Q: A tyrosine on one of the target's helices sits among the side chains this minibinder touches. What are the two proteins like where they meet?

The target is an NAD(P)-binding domain-containing protein from Mesangiospermae: MVLEAGGCVLRLAGLYQMERGAHYFWLKKGLVEQRPDHIINMIHYEDAASLAIAILKKQLHGRIFLGCDNLPLSRQEIMDYVDQSGKFSMKFQSFTGTSGPLGKRLNNSKTRAEIGWQPKYPSFPQFLGLQE

The starting binder has 73 residues: QYSAPGVGMRAVVDEEEKIVNIYIGIEVEKLDGIPKKIVDFMEKSFTDPEYSVEVHLYLEAITEEEKKELDAQ

A: The binder's fourth strand pairs with a target strand, while its first helix covers that tyrosine and the neighbouring helical surface. All structures and outcomes here are computed predictions, not measurements.

Q: With the start as the working design, what does p.Val55Asp do?

A: It is predicted to destabilize the complex severely. Val55, on the fourth strand, shares a backbone hydrogen bond with target Leu10 and rests against target Leu12. With aspartate, the binder cannot be placed reliably, probably because burying a charge beside these leucines is costly.

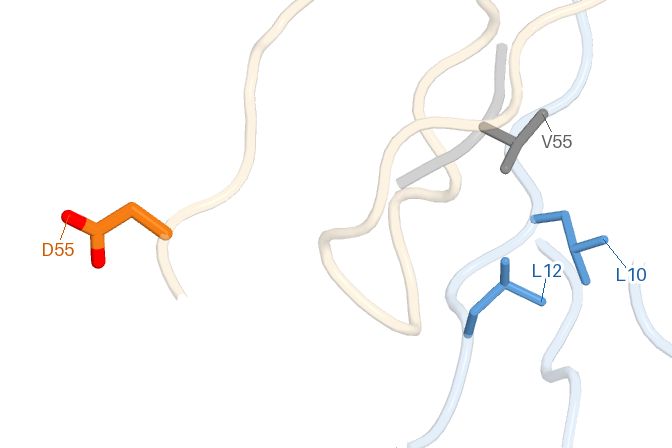
p.Val55Asp is overlaid on the earlier pose near target Leu10 and Leu12, with the old side chain gray, the new one orange and target residues blue. These views use one predicted model apiece and draw its polar contacts as dashes; a bond that most other predictions lack is treated as absent in the text.

Q: What about p.Ile34Phe?

A: Predicted binding is about the same. Ile34, in the first helix, leans on target Ile53, whereas phenylalanine only grazes it, so close packing here seems dispensable.

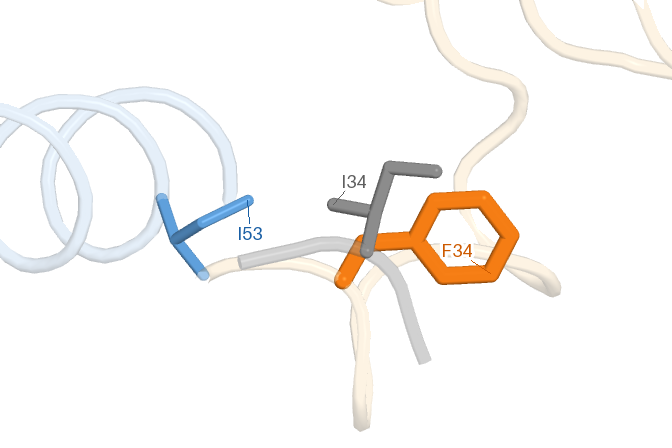
p.Ile34Phe is shown beside target Ile53.

Q: How does the design with p.Tyr23Glu fare?

A: It is less likely to bind, by the model. Tyr23, on the third strand, touches target Leu3, while glutamate finds no lasting partner. Binder Glu66 also loses Leu3, and new contacts with target Ala49 and Leu56 apparently fail to compensate.

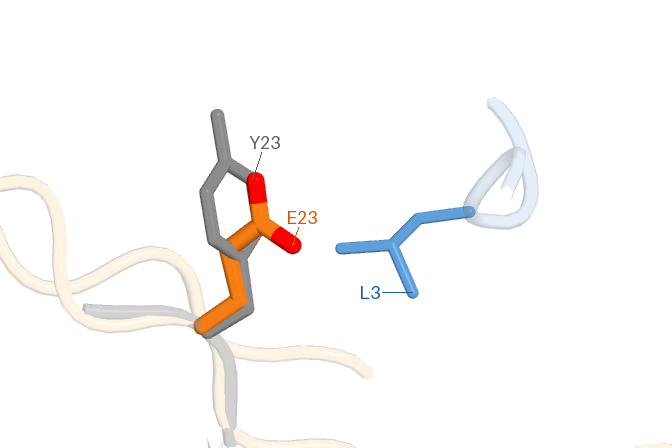
p.Tyr23Glu is shown with target Leu3.

Q: And p.Glu43Phe?

A: That is a predicted loss. From the first helix, Glu43 hydrogen-bonds to target Gln17 and makes a backbone hydrogen bond with target Arg20. Phenylalanine instead lies against target Leu12, Tyr45, Ala48 and Ala49. The added nonpolar contact seems a poor trade for those polar bonds.

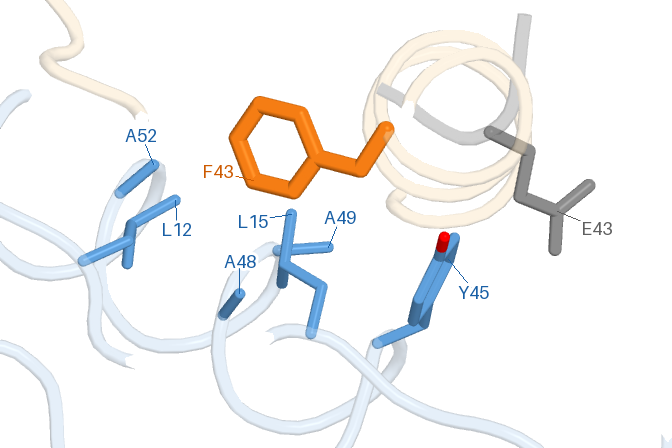
p.Glu43Phe appears among target Leu12, Tyr45, Ala48 and Ala49, with the old binder overlaid on the new pose.

Q: What happens with p.Tyr58Asn?

A: The predicted loss is large. Tyr58, on the fourth strand, lies against target Leu3 and Gly7 and hydrogen-bonds to the Leu3 backbone. Asparagine hardly reaches Leu3 and is probably too small to replace the ring. The salt bridge from binder Asp32 to target Lys57 also disappears.

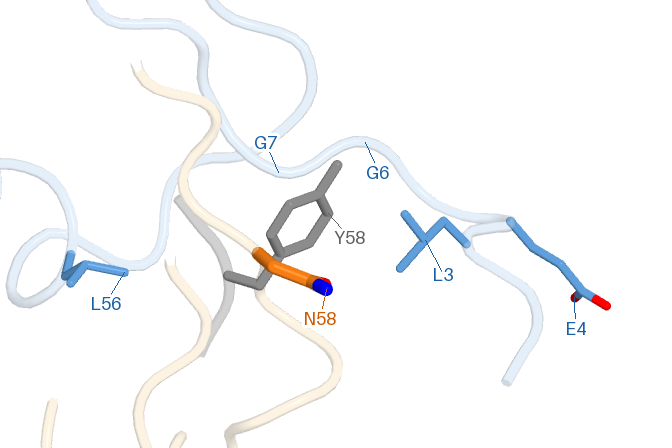
p.Tyr58Asn is drawn with target Leu3, Glu4, Gly6, Gly7 and Leu56.

Q: Where does p.Ile34Met rank?

A: It is predicted to stabilize the complex, and this becomes the working design. Methionine only brushes target Ile53, while binder Met42 gains contact with target Ala49. A flexible side chain may help the helix settle, but the contacts at position 34 do not explain the gain.

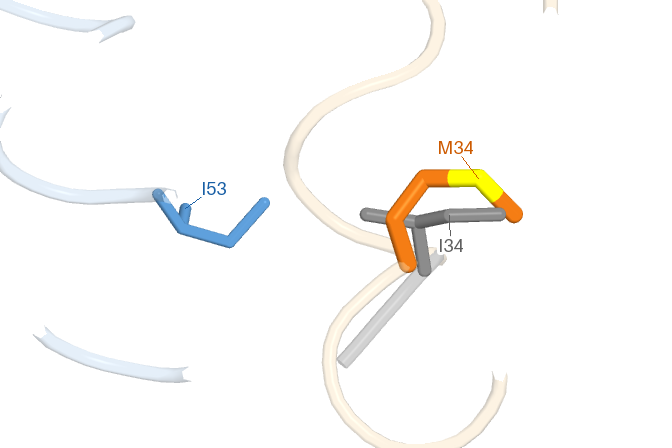
p.Ile34Met is shown beside target Ile53.

Q: With Met34 in place, what does p.His56Val do?

A: It makes little predicted difference. On the fourth strand, histidine skims target Cys8 and Val9, and valine skims target Val9, Leu10 and Arg11. Neither seems to contribute much, and His56 stays.

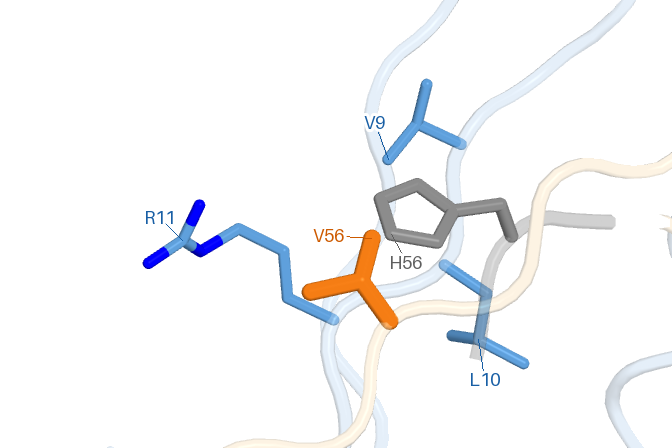
p.His56Val appears by target Val9, Leu10 and Arg11, with the old binder overlaid on the new pose.

Q: How about p.Leu31Thr?

A: By the model, this design is far less likely to bind. Leu31 reaches from a loop to target Leu56 and Lys57, and threonine leaves no dependable bound arrangement. Being shorter and more polar, it probably cannot cover that patch.

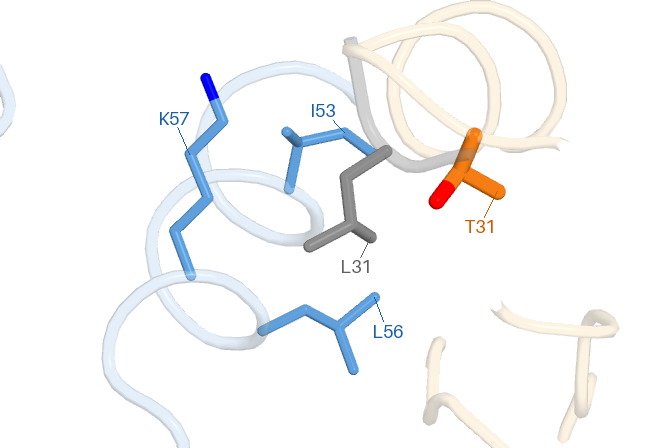
p.Leu31Thr is overlaid on the earlier pose near target Ile53, Leu56 and Lys57.

Q: What follows from p.Glu66Arg?

A: Predicted stability hardly moves. Glu66, in the second helix, touches target Val2 and Leu3 and hydrogen-bonds to the Leu3 backbone. Arginine keeps none of this, and binder Tyr23 and Tyr58 lose Leu3 too. The contacts do not explain why this costs so little.

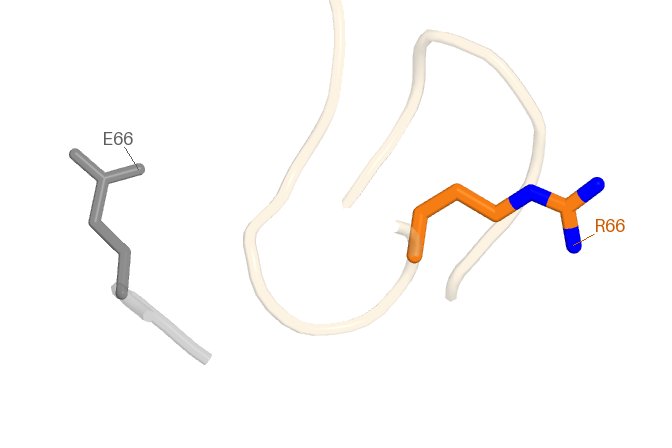
p.Glu66Arg is shown with the old binder overlaid on the new pose and no target residue near enough to draw.

Q: And p.Val55Ala?

A: There is no clear predicted gain or loss. Alanine gives up the contact with target Leu12 but keeps the backbone hydrogen bond to target Leu10. This suggests that aspartate's problem was its charge more than the missing valine packing.

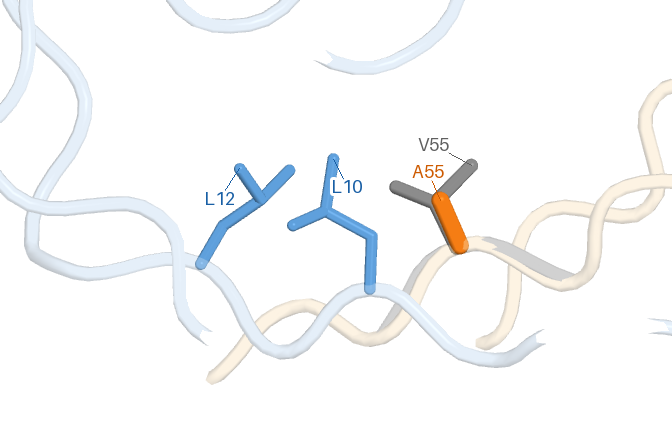
p.Val55Ala is drawn with target Leu10 and Leu12.

Q: What does p.Pro49Ile change?

A: The design is about as likely to bind, by the model. This loop proline rests on target Ala22 and Phe25. Isoleucine keeps both and adds target Gly21, so either nonpolar side chain appears adequate.

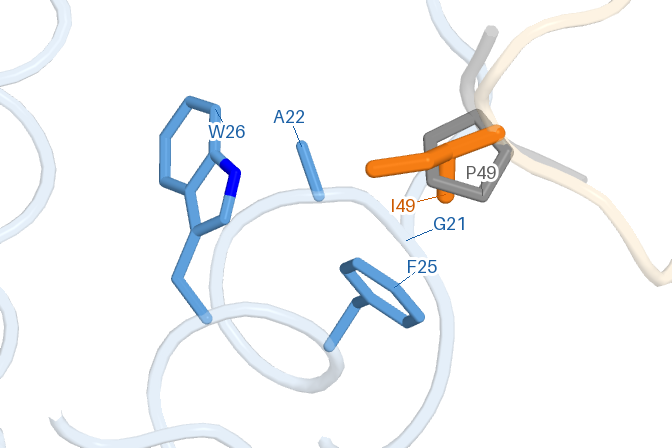
p.Pro49Ile is shown near target Gly21, Ala22, Phe25 and Trp26.

Q: How does p.Tyr23Val compare?

A: Its predicted effect is roughly neutral. Like glutamate, valine loses the tyrosine's contact with target Leu3. The earlier penalty may therefore reflect glutamate's charge or weaker preference for strands, although that design also lacked Met34.

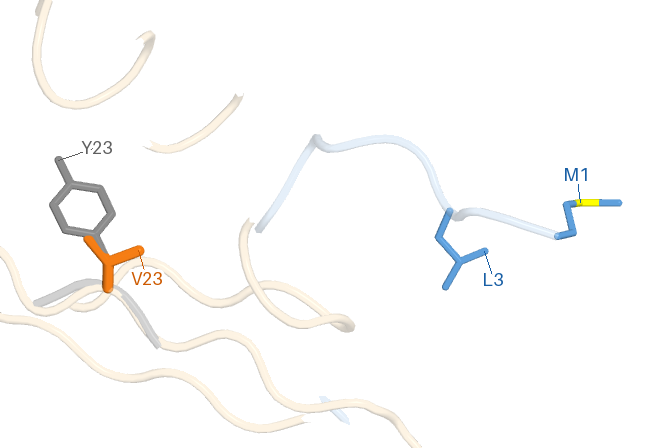
p.Tyr23Val is drawn with target Met1 and Leu3.

Q: What about p.Thr47Gly?

A: The complex is predicted to be about as stable. Threonine in this loop just brushes target Arg20, and glycine just brushes target Phe25, so there seems little to lose. The working design still carries only p.Ile34Met.

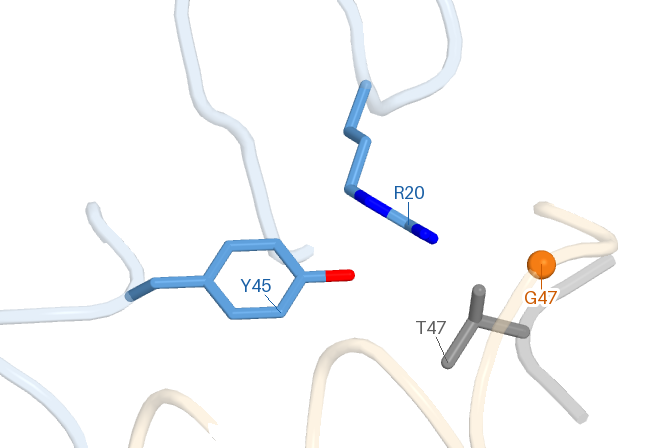
p.Thr47Gly appears with target Arg20 and Tyr45.

Q: What comes of p.Leu59Asp?

A: It brings a predicted gain and joins the working design. Leu59, just past the fourth strand, presses on target Leu56 and Gln59, while aspartate only lightly meets those and target His61. Binder Val28 now reaches target Gln59, and binder Tyr58 reaches target Gly6, so the benefit may come from neighbours fitting more closely.

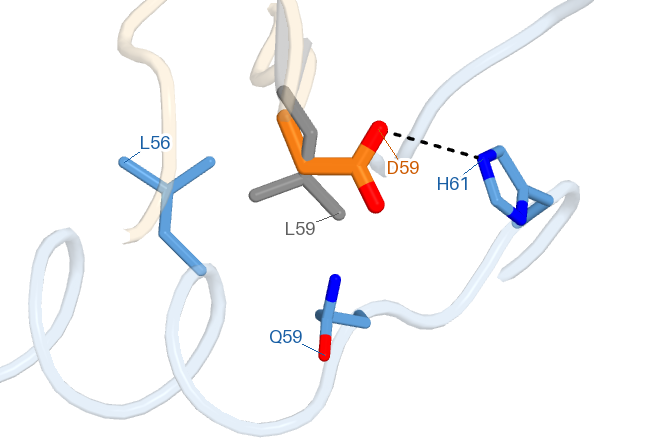
p.Leu59Asp is shown near target Leu56, Gln59 and His61.

Q: On that background, what does p.Phe46Asn do?

A: Modelled binding stays about level, and the edit is not kept. The loop phenylalanine touches target Leu15, whereas asparagine hydrogen-bonds to target Tyr45. The new bond may offset the lost packing.

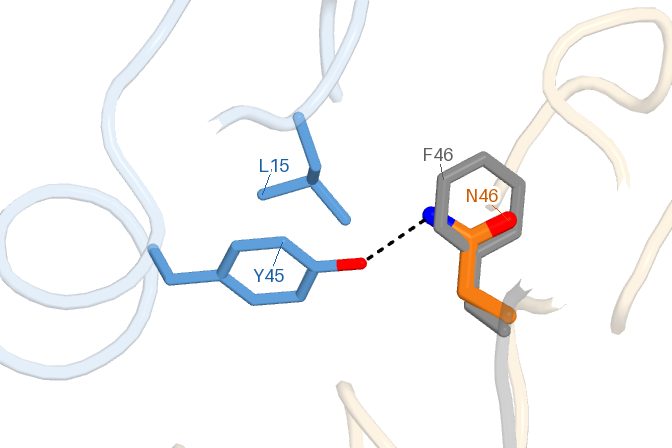
p.Phe46Asn is drawn with target Leu15 and Tyr45.

Q: And p.Ile38Tyr?

A: It is predicted to destabilize the complex greatly. Ile38, in the first helix, fits against target Ala49 and Ile53, but tyrosine only grazes target Tyr45 and Ala49. The binder shifts, and its Ile26, Pro35 and Val39 lose target Leu56, Ile53 and Tyr45, respectively. The ring is probably too bulky for this spot.

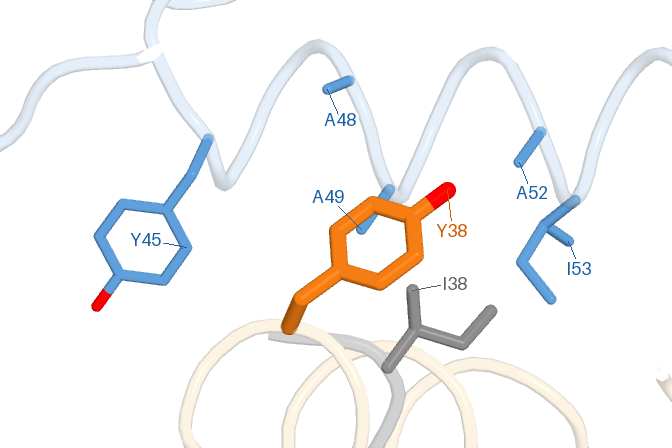
p.Ile38Tyr appears among target Tyr45, Ala48, Ala49, Ala52 and Ile53.

Q: Which design ranks highest overall?

A: The one carrying p.Ile34Met and p.Leu59Asp, a large predicted gain over the start, with a confidently modelled interface.

Its sequence is: QYSAPGVGMRAVVDEEEKIVNIYIGIEVEKLDGMPKKIVDFMEKSFTDPEYSVEVHLYDEAITEEEKKELDAQ

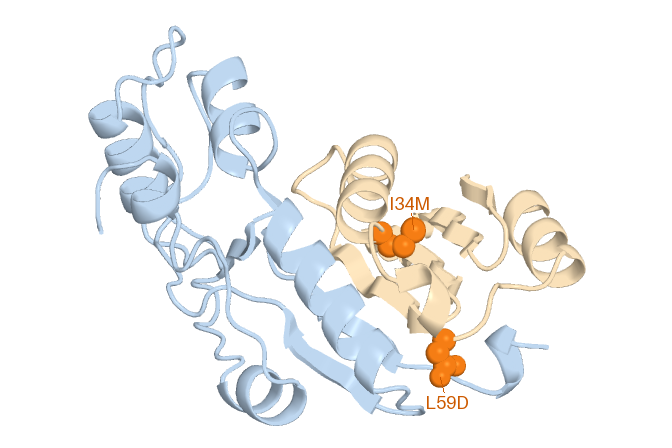
The whole final complex shows the target in pale blue and the binder in pale orange, with the side chains from p.Ile34Met and p.Leu59Asp as orange spheres.

Q: What does this target want from a binder?

A: The predictions favor a paired strand flanked by well-fitted nonpolar side chains. Binder Val53, Val55 and Leu57 make backbone hydrogen bonds with target Leu12, Leu10 and Cys8, and position 55 accepts either valine or alanine. On the binder, the predictions also favor leucine at 31 against target Leu56, isoleucine at 38 against target Ala49 and Ile53, tyrosine at 58 over target Leu3, and a hydrogen-bonding glutamate at 43 near target Gln17 and Arg20.

Flexible methionine at binder position 34 and small, charged aspartate at 59 are preferred despite little direct contact, while 46, 47, 49, 56 and 66 tolerate the replacements tried. The changes to avoid are negative charge at 55 or 23, a short polar side chain at 31 or 58, and an aromatic ring at 38 or 43.